# Mutating a helical minibinder against phosphinothricin acetyltransferase

A lone tyrosine, set on a β-strand, was the only aromatic residue at this site on phosphinothricin acetyltransferase. Around it lay an alanine-rich helix and the target's proline-containing N-terminal loop. The binder was a 64-residue protein with three helices, the first of which made most of the contacts.

Target sequence: MIAPEAPSGIAVRAMRPDDAGRVLAIYQEGLDTGQASFETGAPTWEKFDAAKLDRHRYVAVDAAGAPPGDVLGWIAAGPVSDRCCYSGVVEHSVYVCPRARGRGVGSALLAAFIASTEADGIWTIQSGIFPENTSSLRLHAKAGFRVVGVRERLGRLHGRWRDVVLLERRSPLVP

Starting binder sequence: MDRERRREFFDEAVERFAAIYQASGGDPEITDRAYRLLREFARSPNFDRDSLLNRLRRLLRRAR

A model of the two together, with the target as the first chain:
């Protein structure tokens, strides 16, 4: 059941329902940093599952672990609108377990997600990122996202206004 | 191939793409070839899956 061998000991595979505990734990770890989202608590699995597309969900696993298969990160997306003219536009979230940082987990997840969505005809992927989350900004810039703009003081987190950098990648391959 | 099996196979192909991406360090030439194979599969319901897997395997060997 181990995904094909990867040089870094990281493998990417489709997210499964039994990943829910690890996905939500990693989500909560990211939220606890205060650098990931305006949310302060991870949703229930039911809410997560209902809000996200049932495709283009991947986890990164530790292929070299004992036992192998521990989930190190995840990526998933939801639609930006129910209007059919935007059917090919999604907003994604990518989260990496803190102990797995620096191993290329985020890069592998984002590359797989881009390949998956683009091949399926999704033409734009978007994300809102706090400017203070410089590692996420660098990850996305390297993956070909452009800054659309900065949404000033868009919301409050723990009583403080936060700006949001709006990023997007328009597929060069989907006409 | 039915829709469920096609979906499972597509996810497997994406897993192999991720391995190629990591092994190549994101090399654009190798990564672009892998993207094209995935896109060809997604656009053609009769795309030969054994041929796809063999081509992805060869790209992985090149990436290493």
């Amino acid at each position: 059941m181990i995904a094909p061998e990867a040089p870094s000991g990281i493998a990417v595979r489709a997210m499964r329902p039994d990943d829910a505990g690890r996905v939500l734990a990693i989500y909560q770890e990211g939220l606890d940093t205060g650098q990931a989202s305006f949310e302060t608590g991870a949703p229930t699995w039911e809410k997560f599952d209902a809000a996200k597309l049932d495709r283009h969900r991947y986890v990164a696993v530790d292929a070299a672990g004992a036992p192998p298969g521990d989930v190190l990160g995840w990526i998933a997306a939801g639609p930006v609108s129910d209007r059919c003219c935007y059917s090919g536009v999604v907003e994604h979230s990518v989260y990496v377990c803190p102990r797995a940082r620096g191993r290329g987990v985020g890069s592998a997840l984002l590359a797989a997600f881009i390949a998956s969505t683009e091949a399926d005809g999704i033409w734009t992927i978007q994300s809102g990122i706090f400017p203070e989350n410089t590692s996420s900004l660098r990850l996305h810039a390297k993956a070909g996202f452009r800054v659309v703009g900065v949404r000033e003081r868009l919301g409050r987190l723990h009583g403080r206004w936060r700006d949001v950098v709006l990023l997007e990648r328009r597929s060069p391959l989907v006409p | 191939m039915d829709r469920e099996r096609r979906r499972e196979f597509f996810d497997e192909a994406v897993e192999r793409f991720a391995a190629i991406y990591q092994a190549s360090g994101g090399d654009p030439e190798i990564t672009d070839r892998a993207y094209r194979l995935l896109r060809e599969f997604a656009r053609s319901p009769n795309f030969d899956r054994d041929s796809l897997l063999n081509r992805l395997r060869r790209l992985l060997r090149r990436a290493r």

All structures and outcomes here were computed by a model, and none was measured. Every mutation was made in the binder, and each mutant was compared with the template, meaning the best design up to that point.

## The target's tyrosine

The D11N mutation replaced binder Asp11, which hydrogen-bonded to the target's Tyr58 and rested against Ala14. Predicted affinity was essentially unchanged, and the template stayed as it was. Asn11 kept the Ala14 contact without the hydrogen bond, while binder Leu38 reached the target's Ala115. The bond to Tyr58 therefore seemed dispensable.

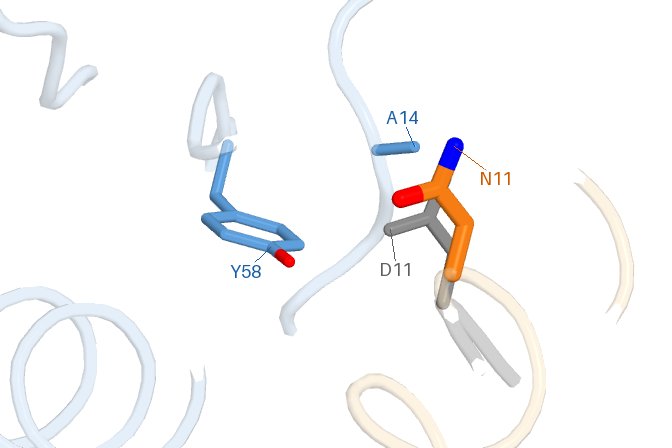
D11N beside target Ala14 and Tyr58, with the old side chain in gray, the new one in orange and target residues in blue. The close-ups each come from a single predicted structure, whose polar contacts are dashed; the text counts only contacts that most of the models share.

## The far end of helix 1 and the face of helix 2

Q22K altered a glutamine that hydrogen-bonded to the target's Ser8 and the backbone of Ile10, and also lay against Ala108. Predicted affinity was far lower. The model could not place this mutant reliably, so its contacts were unknown. A positive charge may have been costly in a largely nonpolar niche with no acidic partner.

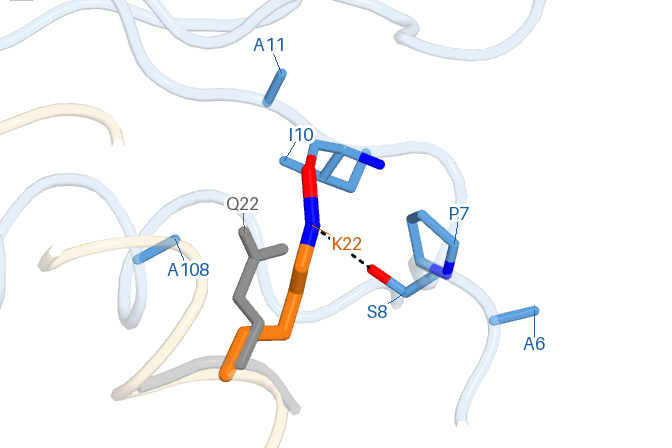
Q22K among target Ser8, Ile10 and Ala108.

In Y21T, threonine took the place of a tyrosine that hydrogen-bonded to target Ser107 and covered Ala111. The mutation was expected to reduce affinity sharply, and no dependable binding mode emerged. Threonine also has a hydroxyl, but it was probably too short to reach the target helix or cover it as a ring could.

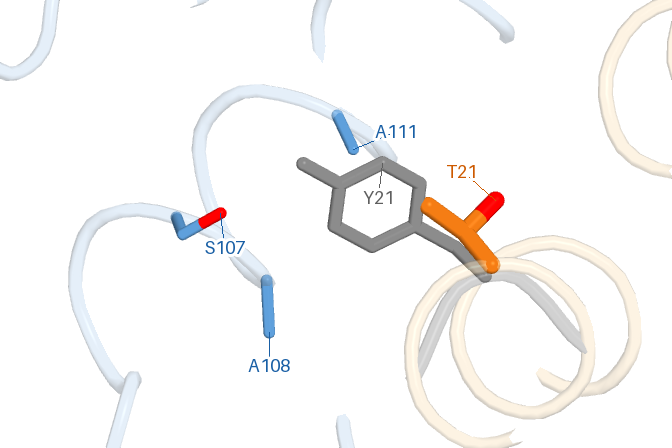
Y21T, laid onto the template's pose, near target Ser107, Ala108 and Ala111.

Q22M and R39I were made together. Binder Gln22 had its contacts with Ser8, Ile10 and Ala108, while Arg39 leaned on target Leu173 and hydrogen-bonded to its backbone. Predicted affinity was higher, and this mutant became the template. Met22 nestled among the target's Ala6, Ile10 and Ala108, Ile39 met Ala119 and Leu173, and binder Tyr21 added a contact with Ala108. Both mutations traded hydrogen bonds for nonpolar packing, which plausibly suited these hydrophobic surroundings, although neither could be credited separately.

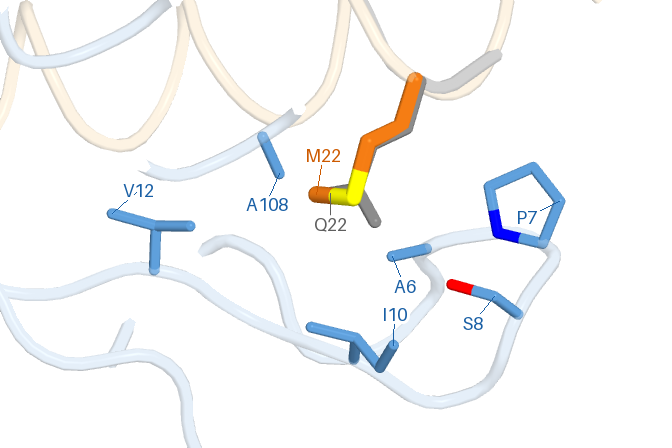
Q22M near target Ala6, Ile10 and Ala108.

## The N-terminal loop and the binder's third helix

R16Y changed an arginine that, in this template, lay against target Ile2. The mutation was expected to enhance affinity and was carried forward. Tyr16 settled on the target's Pro4, and binder Arg64 gained a hydrogen bond to the backbone of Glu5. Aromatic rings often stack well on proline, so tyrosine may have given this loop a firmer surface than a flexible arginine could.

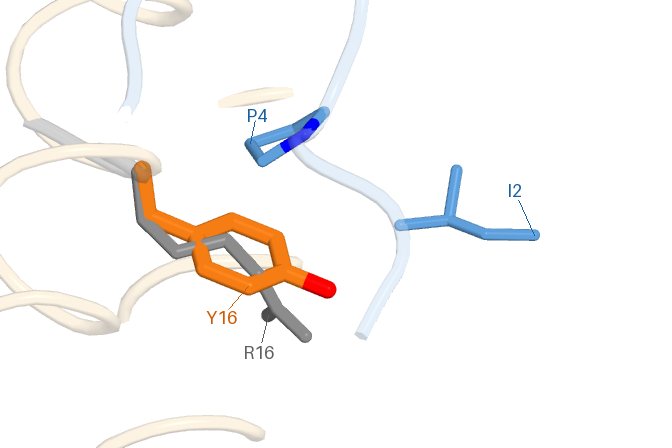
R16Y next to target Ile2 and Pro4.

R57E reversed the charge of a helix 3 residue that had no lasting contact with the target. The computed affinity hardly moved, and the mutation was not kept. Glu57 also stayed clear of the target, which probably explained why either charge would do.

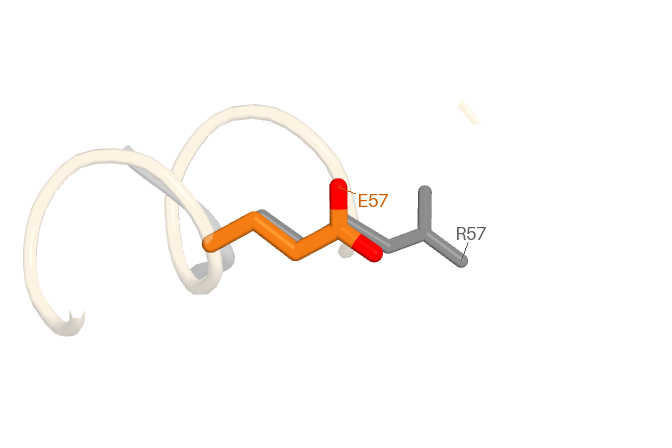
R57E, with no target residue near enough to draw.

## The middle of helix 1 and its N-terminal end

E15G removed a glutamate that touched the target's Pro4, Val12 and Arg13 and hydrogen-bonded to the backbone of Ala14. Predicted affinity rose, and the mutant took over as template. Gly15 only grazed Pro4 and Val12, so added contacts could not account for the gain. Perhaps the glutamate had been crowded, or costly to strip of water, where the target's loop and strand came together.

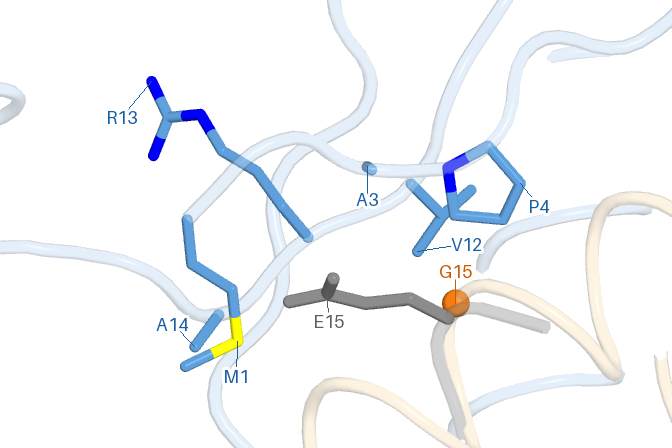
E15G facing target Pro4, Val12, Arg13 and Ala14.

V14I and F17Y were combined in one mutant. Binder Val14 sat against target Tyr58 and Ala112, and Phe17 lay across Ala111, Ala112 and Ala115. The pair left predicted affinity about where it was and was not adopted. Ile14 extended its reach to Ala115 and Ser116, whereas Tyr17 lost Ala112. Binder Tyr21 also lost its Ser107 hydrogen bond and its Ala108 contact. Gains and losses may have cancelled, or both mutations may simply have been mild.

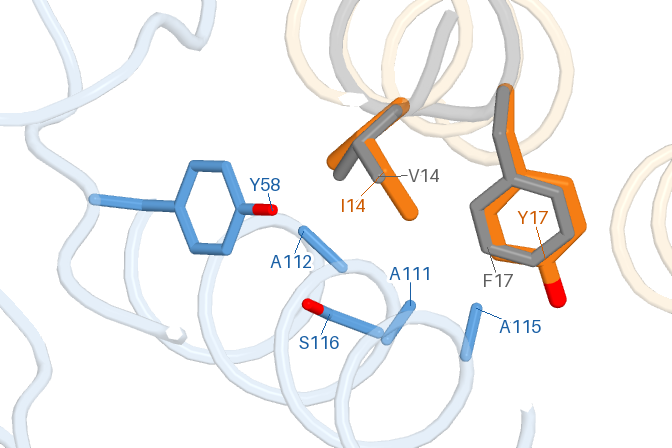
V14I and F17Y against target Tyr58, Ala111, Ala112, Ala115 and Ser116.

R5E swapped the charge near the start of helix 1, where Arg5 made no persistent target contact. No real change in affinity was predicted, and the template was retained. Glu5 of the binder found no partner either, as might be expected for a position outside the interface.

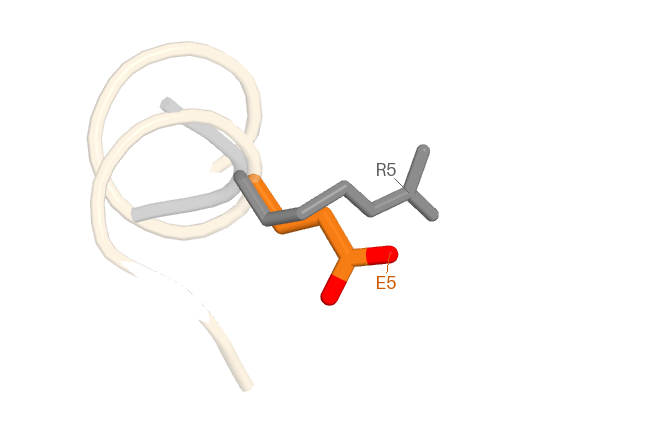
R5E, with no target residue within drawing distance.

F17H put histidine in place of the phenylalanine covering target Ala111, Ala112 and Ala115. This was expected to reduce affinity greatly. His17 still met Ala111 and Ala115 but missed Ala112, and binder Tyr21 lost its hold on Ser107 and Ala108. The mutant containing Tyr17 had suffered the same losses without a predicted penalty, so they were unlikely to be the whole cause. More probably, the smaller and more polar ring was a poor cover for the alanine methyl groups.

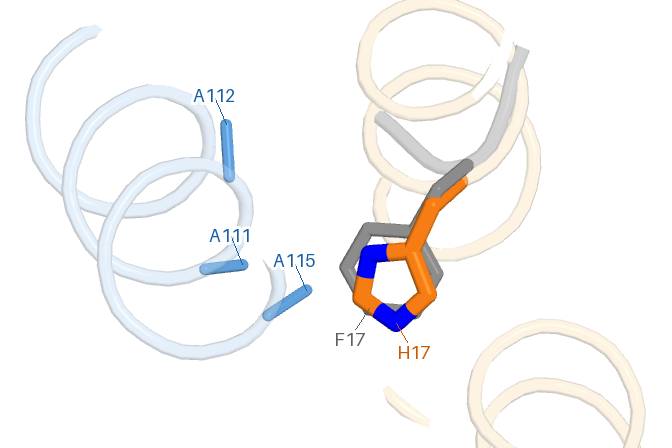
F17H over target Ala111, Ala112 and Ala115.

A18Q and A23S replaced binder alanines that rested on target Val12 and Pro7, respectively. Together they gave a much lower predicted affinity. Gln18 spread across Val12, Ala108 and Ala112, and Ser23 remained on Pro7. Meanwhile, binder Phe17 lost Ala112 and Tyr21 lost contact with Ser107. A long polar side chain wedged into a tight nonpolar space was a plausible cause, but a contribution from the serine could not be excluded.

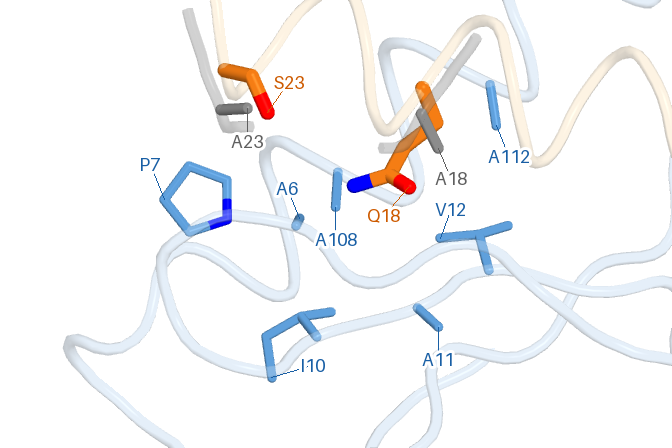
A18Q and A23S near target Pro7, Val12, Ala108 and Ala112.

## Helices 2 and 3 and the alanine patch

R55E reversed the charge of binder Arg55, a helix 3 residue with no regular partner on the target. Predicted affinity was similar to the template's, and the mutation was set aside. Glu55 made no steady contact either, suggesting that charge mattered little here.

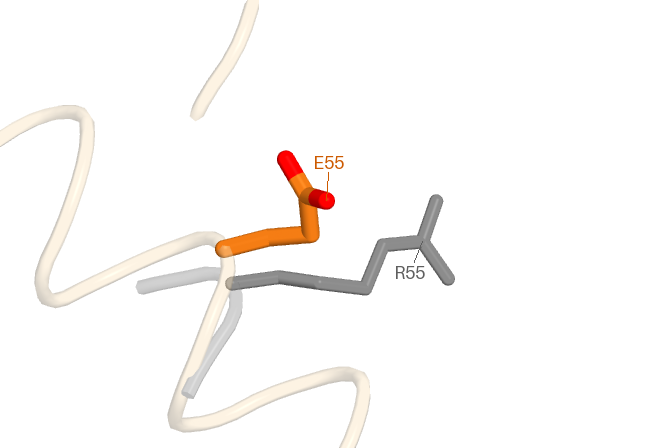
R55E, with no target residue close enough to show.

T31L introduced leucine into helix 2, where Thr31 had no sustained contact with the target. The mutation made little difference to predicted affinity and was not retained. Leu31 did not engage the target. Elsewhere, binder Phe17 lost Ala112, and the hydrogen bonds from binder Tyr21 to Ser107 and from Tyr35 to Glu118 disappeared. These individual contacts apparently carried little weight.

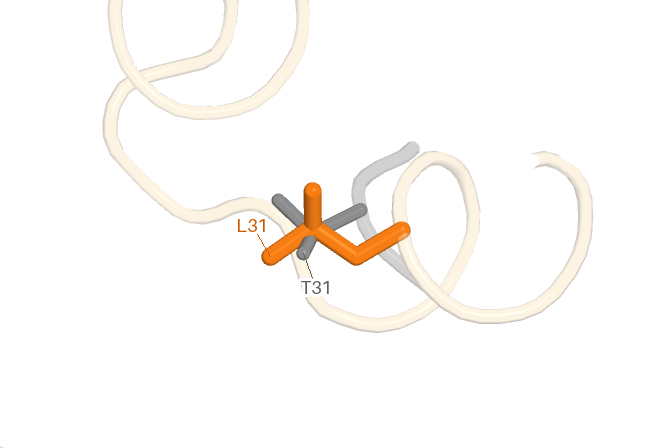
T31L, with no target residue in range to be drawn.

Y35F removed the hydroxyl of a tyrosine that hydrogen-bonded to target Glu118 and pressed against Ala115, Glu118 and Leu173. The modelled affinity held steady, so the template kept its tyrosine. Phe35 preserved the packing without the hydrogen bond, implying that the hydroxyl offered little net benefit.

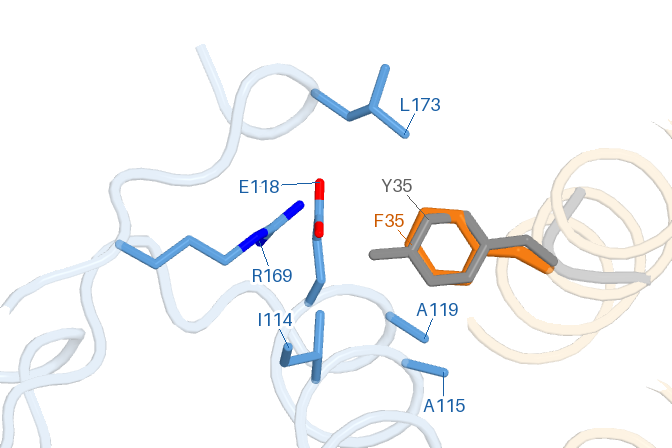
Y35F beside target Ala115, Glu118 and Leu173.

F17D placed aspartate where phenylalanine had spanned the target's Ala111, Ala112 and Ala115. Predicted affinity fell steeply. Asp17 scarcely reached Ala111 and Ala115, and binder Tyr21 again lost its Ser107 bond and Ala108 contact. New contacts from binder Tyr35 to Ile114 and from Ile39 to Glu118 did not compensate. As with histidine, the likely problem was the loss of a large hydrophobic ring, here compounded by a charge facing nonpolar surface.

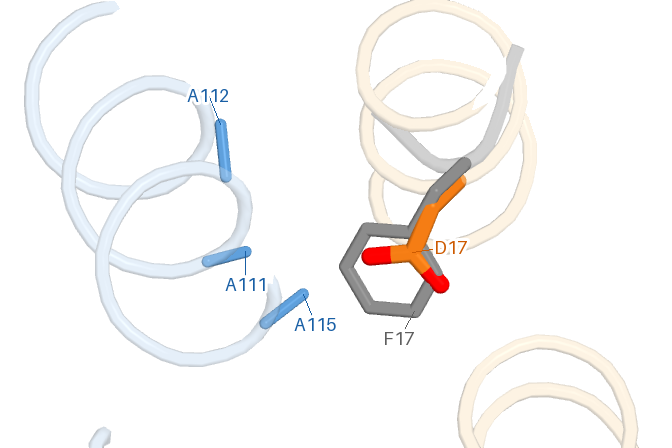
F17D opposite target Ala111, Ala112 and Ala115.

Y35A cut away the whole ring that lay against target Ala115, Glu118 and Leu173, along with its hydrogen bond to Glu118. Predicted affinity was higher, making this mutant the new template. Ala35 only brushed Leu173, but binder Leu38 now rested on Ala115. Since phenylalanine had behaved like tyrosine, ring bulk seemed the relevant feature, and removing it may have let helix 2 sit more comfortably. The Leu38 contact alone was not an explanation, as it had also appeared with D11N.

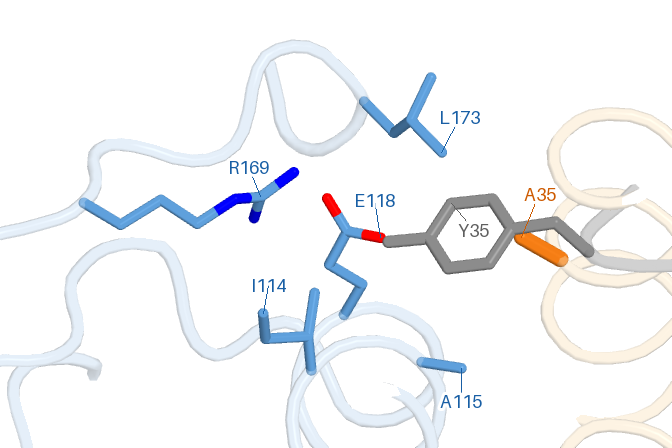
Y35A near target Ala115, Glu118 and Leu173.

## The rim of the site and the loop–strand junction

F10Y and E12L were introduced as a pair. Binder Phe10 lay on target Ser116 and Ala119, and Glu12 touched Met1. They were expected to leave affinity roughly unchanged and were not carried forward. Tyr10 kept the packing and added hydrogen bonds to the backbones of Ser116 and Asp120, while Leu12 contacted Met1, Ile2 and Ala3. The new bonds may merely have replaced bonds to water, and contacts with a probably mobile chain end may have been worth little.

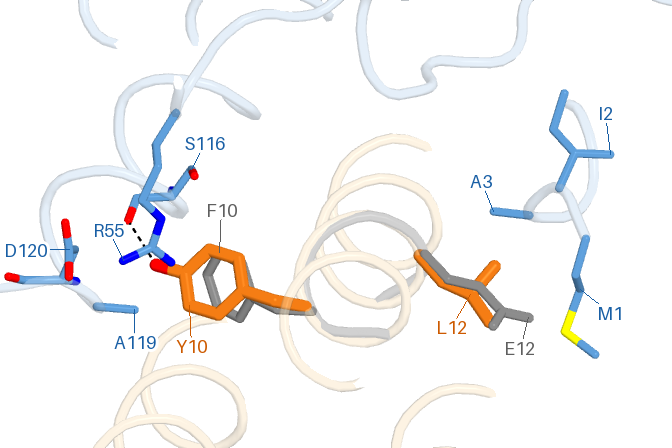
F10Y and E12L with target Met1, Ile2, Ala3, Ser116, Ala119 and Asp120.

R43Y replaced an arginine that made only glancing contact with target Leu173. The mutant had a lower predicted affinity than the template. Tyr43 skimmed Ala119, Asp120 and Gly121 without packing firmly. These faint contacts did not explain the decline, although losing a positive charge near the acidic Asp120 might have contributed.

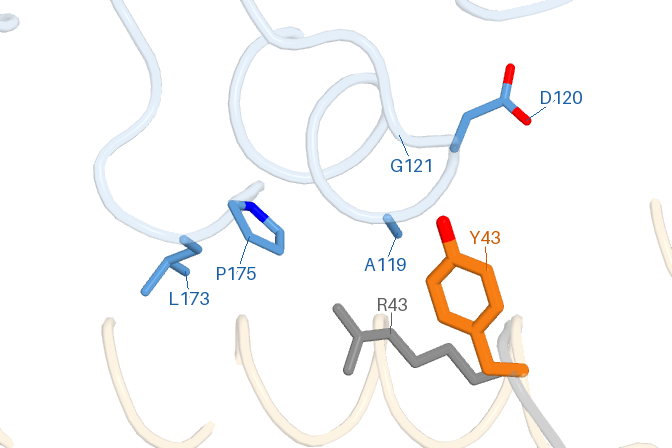
R43Y near target Ala119, Asp120, Gly121 and Leu173.

G15W put tryptophan where glycine lightly touched the target's Ala3, Pro4 and Val12. It was expected to reduce affinity, and the template kept its glycine. Trp15 contacted Met1, Ala3, Pro4, Ala11, Val12 and Arg13, but binder Val14 lost target Ser116. The large ring may have pushed helix 1 slightly out of place. Glycine had now outperformed both glutamate and tryptophan in the predictions, consistent with limited room at this position.

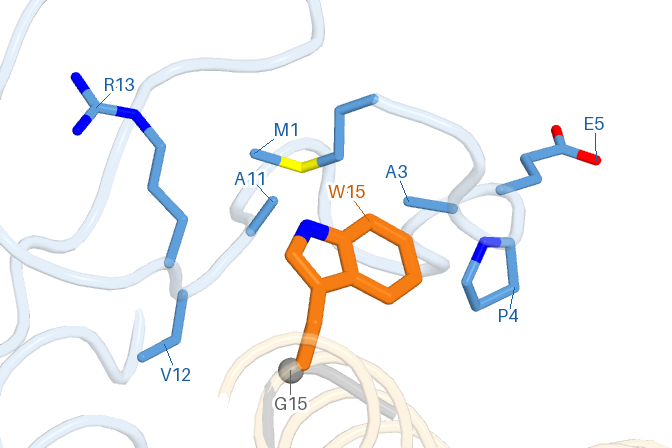
G15W among target Met1, Ala3, Pro4, Ala11, Val12 and Arg13.

## The resulting design

The best design was the template established by Y35A, carrying E15G, R16Y, Q22M, Y35A and R39I. Its predicted affinity was far higher than that of the starting binder, and its interface was modelled with confidence.

Final binder sequence: MDRERRREFFDEAVGYFAAIYMASGGDPEITDRAARLLIEFARSPNFDRDSLLNRLRRLLRRAR

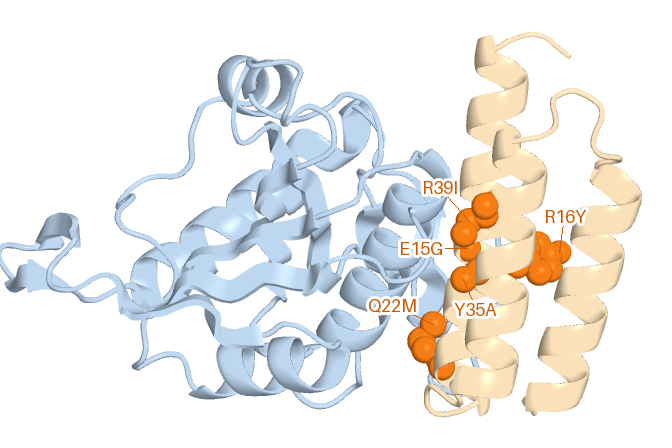
The whole final complex, with the target in pale blue, the binder in pale orange and the side chains that differ from the start as orange spheres.

## What this target wants from a binder

The predictions favored large aromatic rings over the target's alanine-rich helix. Binder Phe17 covered Ala111, Ala112 and Ala115, and Tyr21 covered Ser107, Ala108 and Ala111. Histidine or aspartate at position 17 and threonine at 21 were heavily penalized, while tyrosine at 17 was tolerated alongside V14I. Binder Phe10 and Val14 extended this nonpolar face toward target Ala119 and Tyr58.

Around that core, the model preferred tyrosine at binder position 16, against target Pro4. It also favored the combination of methionine at 22, beside target Ile10 and Ala108, and isoleucine at 39, beside Ala119 and Leu173. Small residues did best at binder positions 15 and 35, with glycine and alanine respectively. The alanines at 18 and 23 were also best left in place, on the evidence of one double mutant.

The features to avoid, according to these predictions, were lysine at binder position 22, small or charged side chains over the alanine patch, bulk at 15 or 35, and tyrosine at 43. Side-chain hydrogen bonds and charge reversals away from the interface mattered little. Overall, the predictions favored a close nonpolar fit, with large side chains only where the target had room for them.